User: Which surface of this bacterial thioesterase does the 67-residue minibinder cover?

Target: MKQKLSCQLKVRSYELDGYGHVNHAVFLHYYEQARVEFLEQRELSFGSLLKEGYIFVIVRAEVDYIKPLCSADIIEITGKIEDTGESSVTLRQEMRKMPSGELVSKGRFVAVFLDRQTKQPTGVANSFRKAFFDL

Starting binder: GRIRYLLIPLRPDVDPREVEATFRSYGLDAEAVERSPGRYAIVAPIDPERQEAAVEEAYREYERRFR

Advisor: It covers the edge of a target strand, Ile58 to Tyr65, along with loop residue Ile66 and nearby helical residues His24 and Leu28. The binder's first strand pairs with that edge: its Ile3, Tyr5 and Leu7 make backbone hydrogen bonds to target Tyr65, Val63 and Ala61, respectively. Its second helix meets target Arg60. All structures and binding effects here, however plausible, are computed rather than measured.

User: Give a verdict on E56S: tighter, looser or the same binding?

Advisor: Far looser, by prediction. Binder Glu56, on the second helix, forms a salt bridge with target Arg60, though it also sits near the like-charged target Glu62. With serine, the binder has no reliable placement, suggesting that the attraction outweighs the repulsion. The starting design remains the incumbent, the best so far.

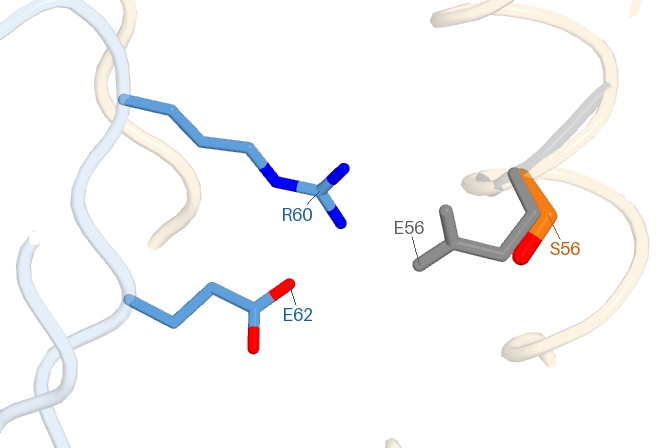
E56S is overlaid on the earlier pose, with the old side chain gray, the new one orange, and target Arg60 and Glu62 blue. Here and below, any dashes link polar atoms that lie close in one sampled model; only those that persist from model to model count as bonds in the text.

User: Does the L6R+R35Q candidate retain less affinity than the incumbent?

Advisor: Yes, it is predicted to retain far less. In the incumbent, first-strand Leu6 grazes target Arg60, Ala61 and Glu62, while second-strand Arg35 brushes target Leu28. The candidate finds no convincing fit. A new positive charge near target Arg60 may be responsible, but the two swaps cannot be separated here.

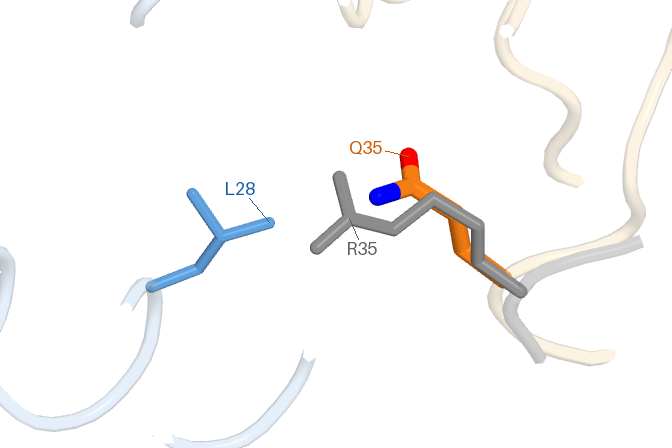
R35Q is overlaid on the earlier pose beside target Leu28.

User: How does I8L affect recognition of the target?

Advisor: Predicted recognition suffers greatly. Binder Ile8, in the first strand, rests against target Arg60, and with leucine the docking becomes uncertain. The two side chains are equal in size, so shape probably matters: isoleucine branches next to the backbone, which generally suits a strand.

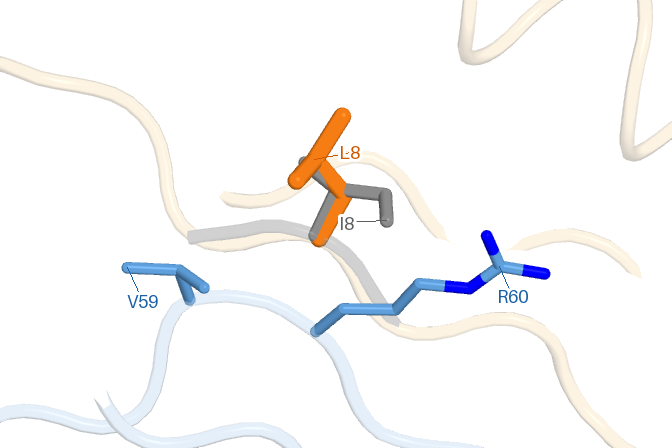
I8L is overlaid on the earlier pose beside target Val59 and Arg60.

User: Is binding tighter, looser or the same with R4V?

Advisor: Much looser, as modelled. Binder Arg4 lies against target Asp64 and forms a salt bridge with it. Valine offers neither that reach nor the charge, which may explain why no dependable complex emerges.

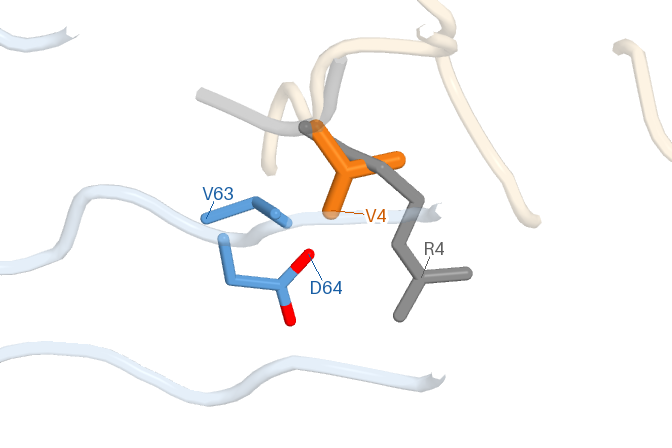
R4V is overlaid on the earlier pose beside target Val63 and Asp64.

User: Does R2W leave less affinity than the incumbent has?

Advisor: No, it is predicted to hold more. Binder Arg2, in a loop, contacts target Asp64 and Ile66 and forms a salt bridge with the former, but sits near positive target Lys106. Tryptophan keeps the packing and drops the charge. Less repulsion and a broad ring plausibly repay the lost bridge. This candidate becomes the incumbent.

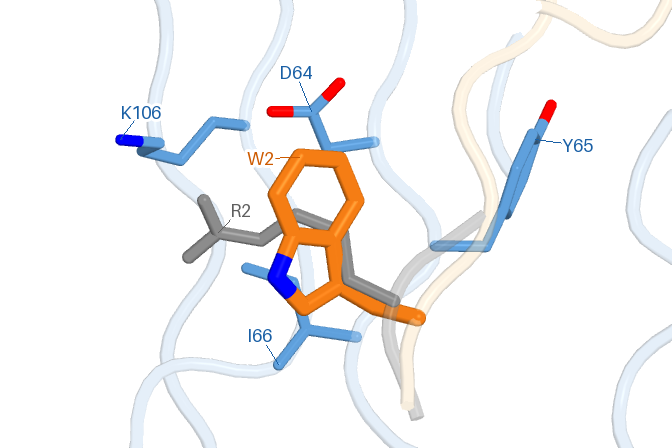
R2W is shown with target Asp64, Tyr65, Ile66 and Lys106.

User: Help me understand what L6Y does to recognition.

Advisor: Recognition is expected to suffer. Binder Leu6 only skims the target, whereas tyrosine lies against target Arg60 and Glu62 and hydrogen-bonds to Arg60. These added contacts do not explain the decline, and they show that more contact need not mean a better design.

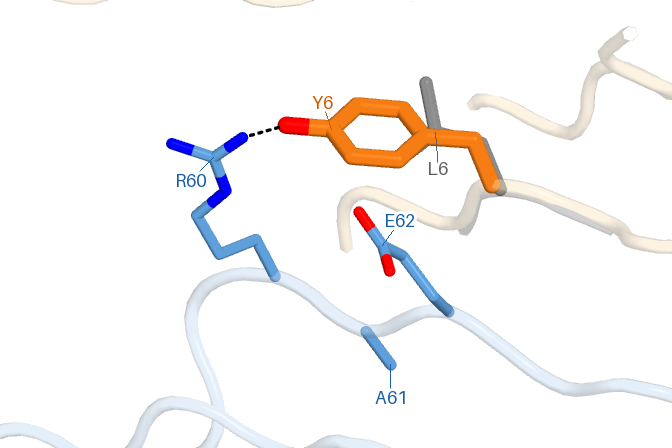
L6Y is shown with target Arg60, Ala61 and Glu62.

User: What is the verdict on L7D+E56K: tighter, looser or the same?

Advisor: Far looser, by prediction. In the incumbent, Leu7 pairs its backbone with target Ala61 and Glu56 bridges to target Arg60; the candidate cannot be placed reliably. Aspartate brings charge toward a nonpolar patch, and lysine puts positive charge near that arginine, so either could do harm.

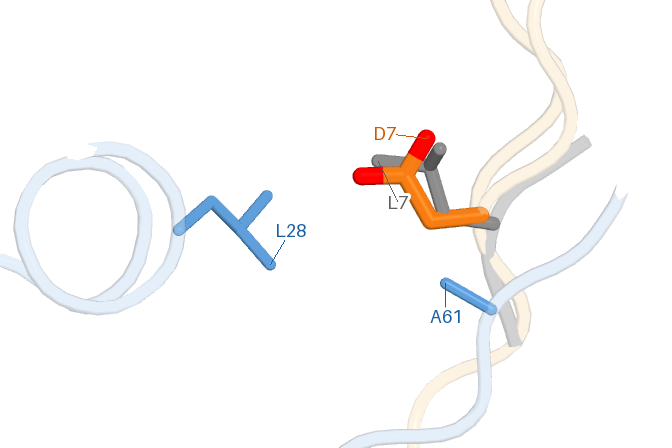
L7D is overlaid on the earlier pose beside target Leu28 and Ala61.

User: Does L7F+R67I retain less affinity than the incumbent?

Advisor: No, its computed affinity is higher. Binder Phe7 keeps the backbone bond to target Ala61 and adds packing against target Leu28, Val63 and Tyr65. At the binder's tail, Ile67 gives up the contact Arg67 has with target Val59. Binder Leu6 also settles against target Glu62, while binder Arg4 loses its packing against target Asp64.

The ring filling a hydrophobic patch is the likelier cause, though neither swap is tested alone. Both join R2W in the new incumbent.

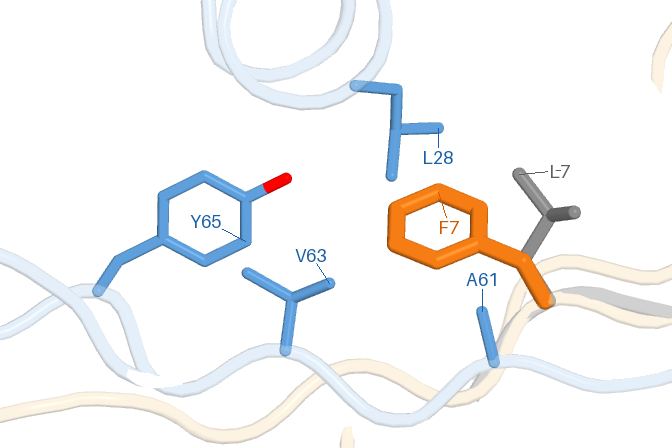
L7F is shown with target Leu28, Ala61, Val63 and Tyr65.

User: What effect does F7H+Y59E have on recognition?

Advisor: Modelled recognition suffers badly. Binder His7 keeps the backbone bond and the contacts with target Leu28 and Val63, but hydrogen-bonds to target Tyr65 instead of packing against it. On the binder's second helix, Glu59 touches target Arg60 as Tyr59 does and adds a salt bridge.

Meanwhile, binder Glu56 loses its own bridge to that arginine, Ile8 loses its packing there, and Leu6 shifts toward it from target Glu62. Both the more polar ring and this rearrangement could contribute.

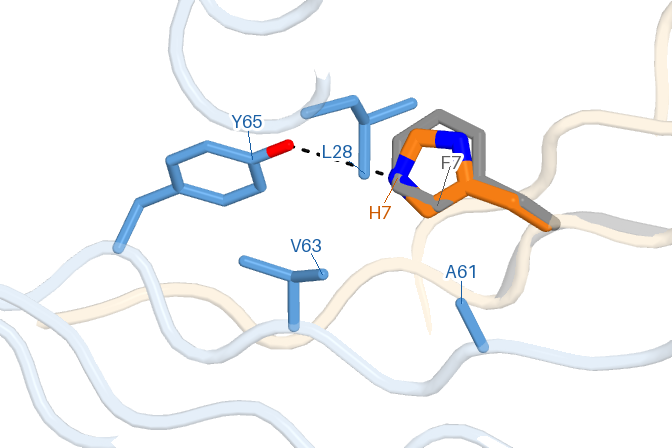
F7H is shown with target Leu28, Ala61, Val63 and Tyr65.

User: Give a verdict on W2R+F7L: tighter, looser or the same?

Advisor: Much looser, as computed. Binder Arg2 regains its bridge to target Asp64 along with its closeness to target Lys106, and binder Arg4 leans on Asp64 again. Binder Leu7 keeps the backbone bond but packs against target Ala61 in place of Leu28, Val63 and Tyr65. Since Ile67 remains, the result supports the two aromatic residues as a pair, without dividing the credit.

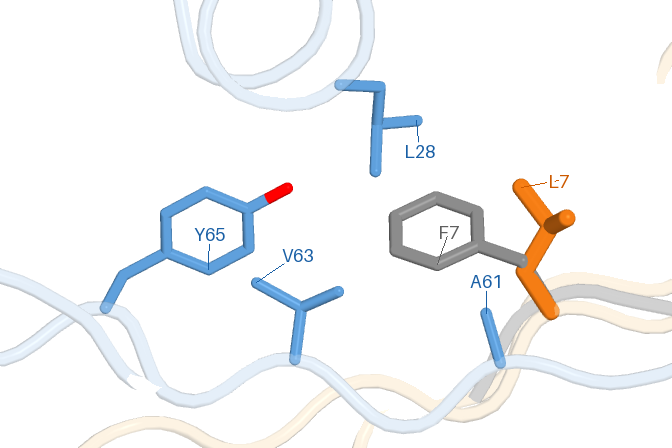
F7L is shown with target Leu28, Ala61, Val63 and Tyr65.

User: Does the L6V candidate hold less affinity than the incumbent?

Advisor: Yes, it is predicted to hold less. Leucine and valine at binder position 6 both contact target Glu62, so the contacts offer no clear reason. With tyrosine also faring worse, leucine's size and shape may simply suit this spot.

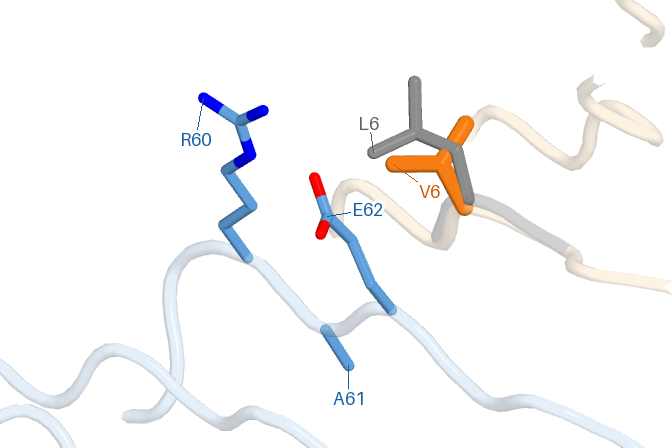
L6V is shown with target Arg60, Ala61 and Glu62.

User: How well does the binder recognise the target after R35A?

Advisor: Predicted recognition looks essentially the same. Binder Arg35 only brushes target Leu28, and alanine makes no lasting contact, while binder Arg4 regains packing against target Asp64. The long side chain at 35 seems dispensable, but the swap brings no clear gain and is not kept.

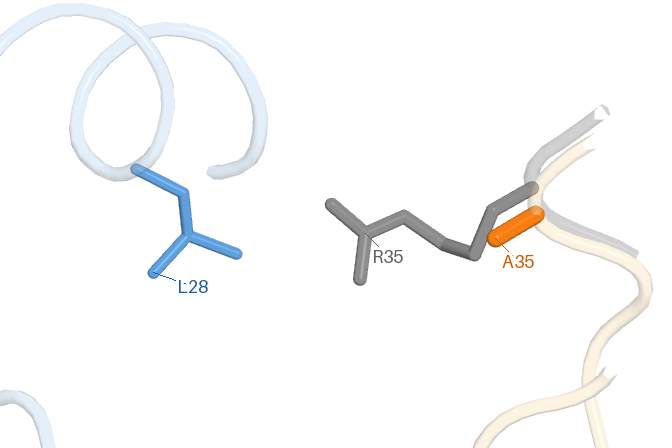
R35A is shown with target Leu28.

User: Tighter, looser or the same with W2N+R35F?

Advisor: Looser, by prediction. Binder Trp2 rests on target Asp64 and Ile66, whereas asparagine merely skims that stretch. Binder Phe35 has no stable contact, and binder Arg4 regains packing against target Asp64. Because position 35 tolerates alanine, losing the tryptophan is the more probable cause, though it is not isolated.

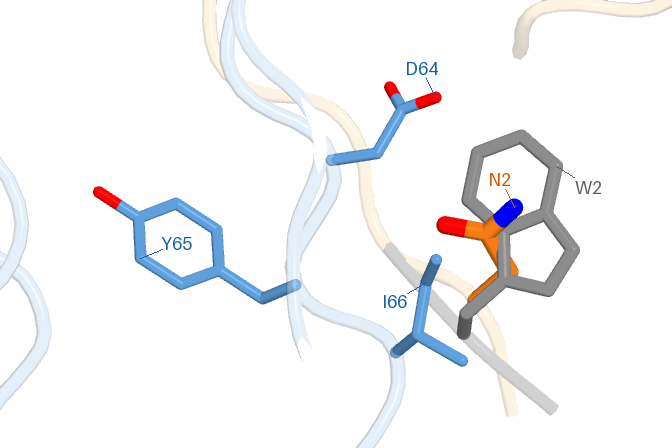
W2N is shown with target Asp64, Tyr65 and Ile66.

User: Does I8M retain less affinity than the incumbent?

Advisor: Yes, far less is expected. Methionine loses binder Ile8's packing against target Arg60 and only grazes target Val59, while binder Leu6 loses its packing against target Glu62. As with leucine at position 8, being hydrophobic seems insufficient without isoleucine's shape.

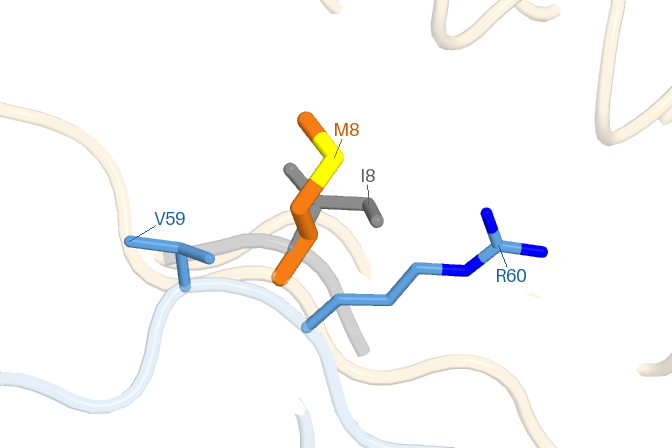
I8M is shown with target Val59 and Arg60.

User: Help me understand the effect of I3R on recognition.

Advisor: It looks essentially unchanged in the prediction. Binder position 3 holds target Tyr65 through a backbone hydrogen bond, which arginine preserves. That probably explains why such a different side chain is tolerated. The incumbent keeps Ile3.

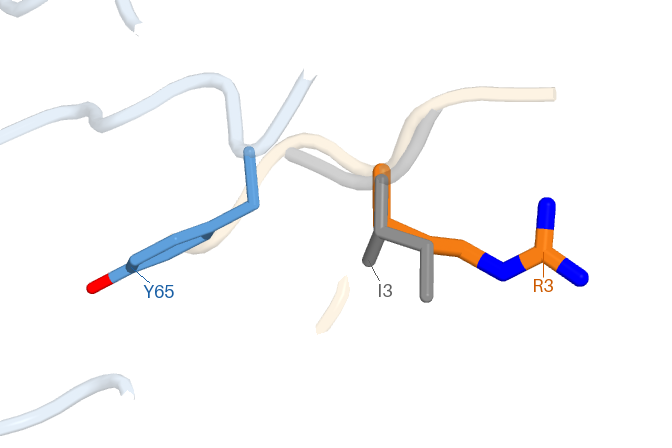
I3R is shown with target Tyr65.

User: What is the verdict on Y5M: tighter, looser or the same?

Advisor: About the same, as modelled. Like binder Tyr5, methionine pairs its backbone with target Val63 and lies against target Tyr65, so an aromatic ring appears unnecessary here. The incumbent keeps Tyr5.

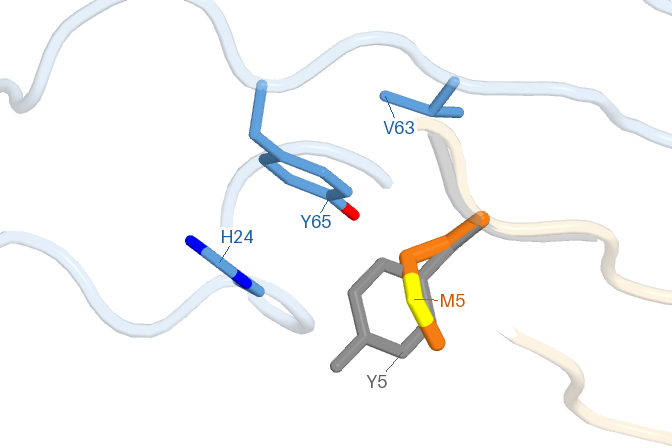
Y5M is shown with target His24, Val63 and Tyr65.

User: Does the Y5W candidate retain less affinity than the incumbent?

Advisor: Yes, its predicted affinity is lower. Binder Trp5 keeps both the backbone bond to target Val63 and the packing against target Tyr65, leaving the decline unexplained by contacts. Its bulk may be harder to accommodate than tyrosine or methionine.

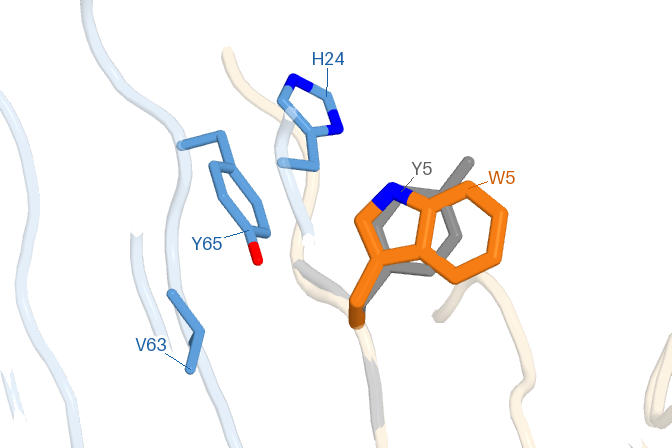
Y5W is shown with target His24, Val63 and Tyr65.

User: How does F7M+I8R affect recognition?

Advisor: Computed recognition suffers severely. In the incumbent, Phe7 covers target Leu28, Val63 and Tyr65, and Ile8 lies against target Arg60; the candidate has no trustworthy bound arrangement. Removing the ring and setting one arginine beside another are both plausible causes. Neither swap is kept.

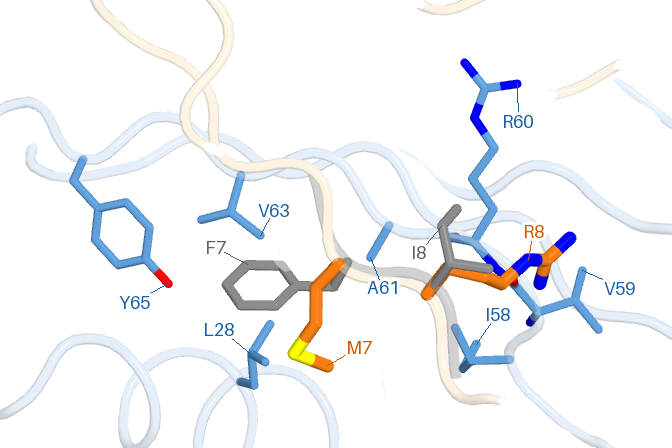
F7M+I8R is overlaid on the earlier pose beside target Leu28, Ile58 to Ala61, Val63 and Tyr65.

User: Which design is best overall?

Advisor: The incumbent carrying R2W+L7F+R67I, which is predicted to bind far better than the start and has a confidently modelled interface.

Final binder: GWIRYLFIPLRPDVDPREVEATFRSYGLDAEAVERSPGRYAIVAPIDPERQEAAVEEAYREYERRFI

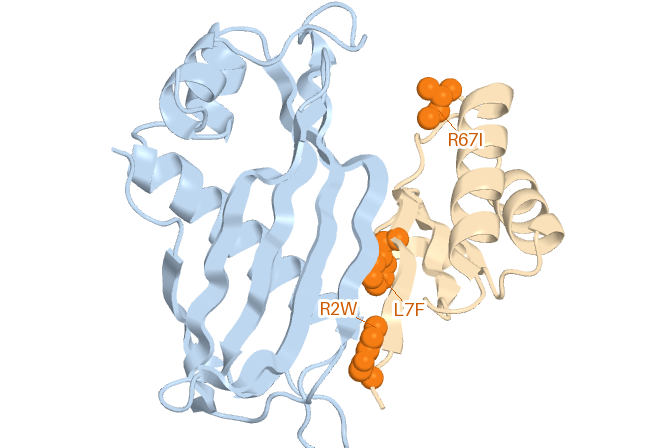
The final complex shows the target in pale blue and the binder in pale orange, with side chains that differ from the start as orange spheres.

User: What does this target want from a binder?

Advisor: The predictions favor a strand that pairs through binder positions 3, 5 and 7 with the backbone of target Tyr65, Val63 and Ala61. They also favor aromatic packing at two spots: binder Trp2 against target Asp64 and Ile66, and binder Phe7 against target Leu28, Val63 and Tyr65, although the case for Phe7 rests on paired swaps.

Around target Arg60, the preferred arrangement is binder Ile8 and Tyr59 for packing and Glu56 for a salt bridge, with Pro9 against neighbouring target Val59. Binder Arg4 supplies a positive partner for target Asp64, and leucine is the best residue tried at position 6, beside target Glu62. There is more freedom elsewhere: binder position 3 accepts arginine, 5 accepts methionine and 35 accepts alanine.

The predictions disfavor removing the salt bridges at binder positions 4 and 56, enlarging position 5 to tryptophan, and replacing Ile8 even with a similar hydrophobic residue. They also caution against adding a hydrogen bond or salt bridge for its own sake, since both candidates that gain one with target Arg60 fare worse.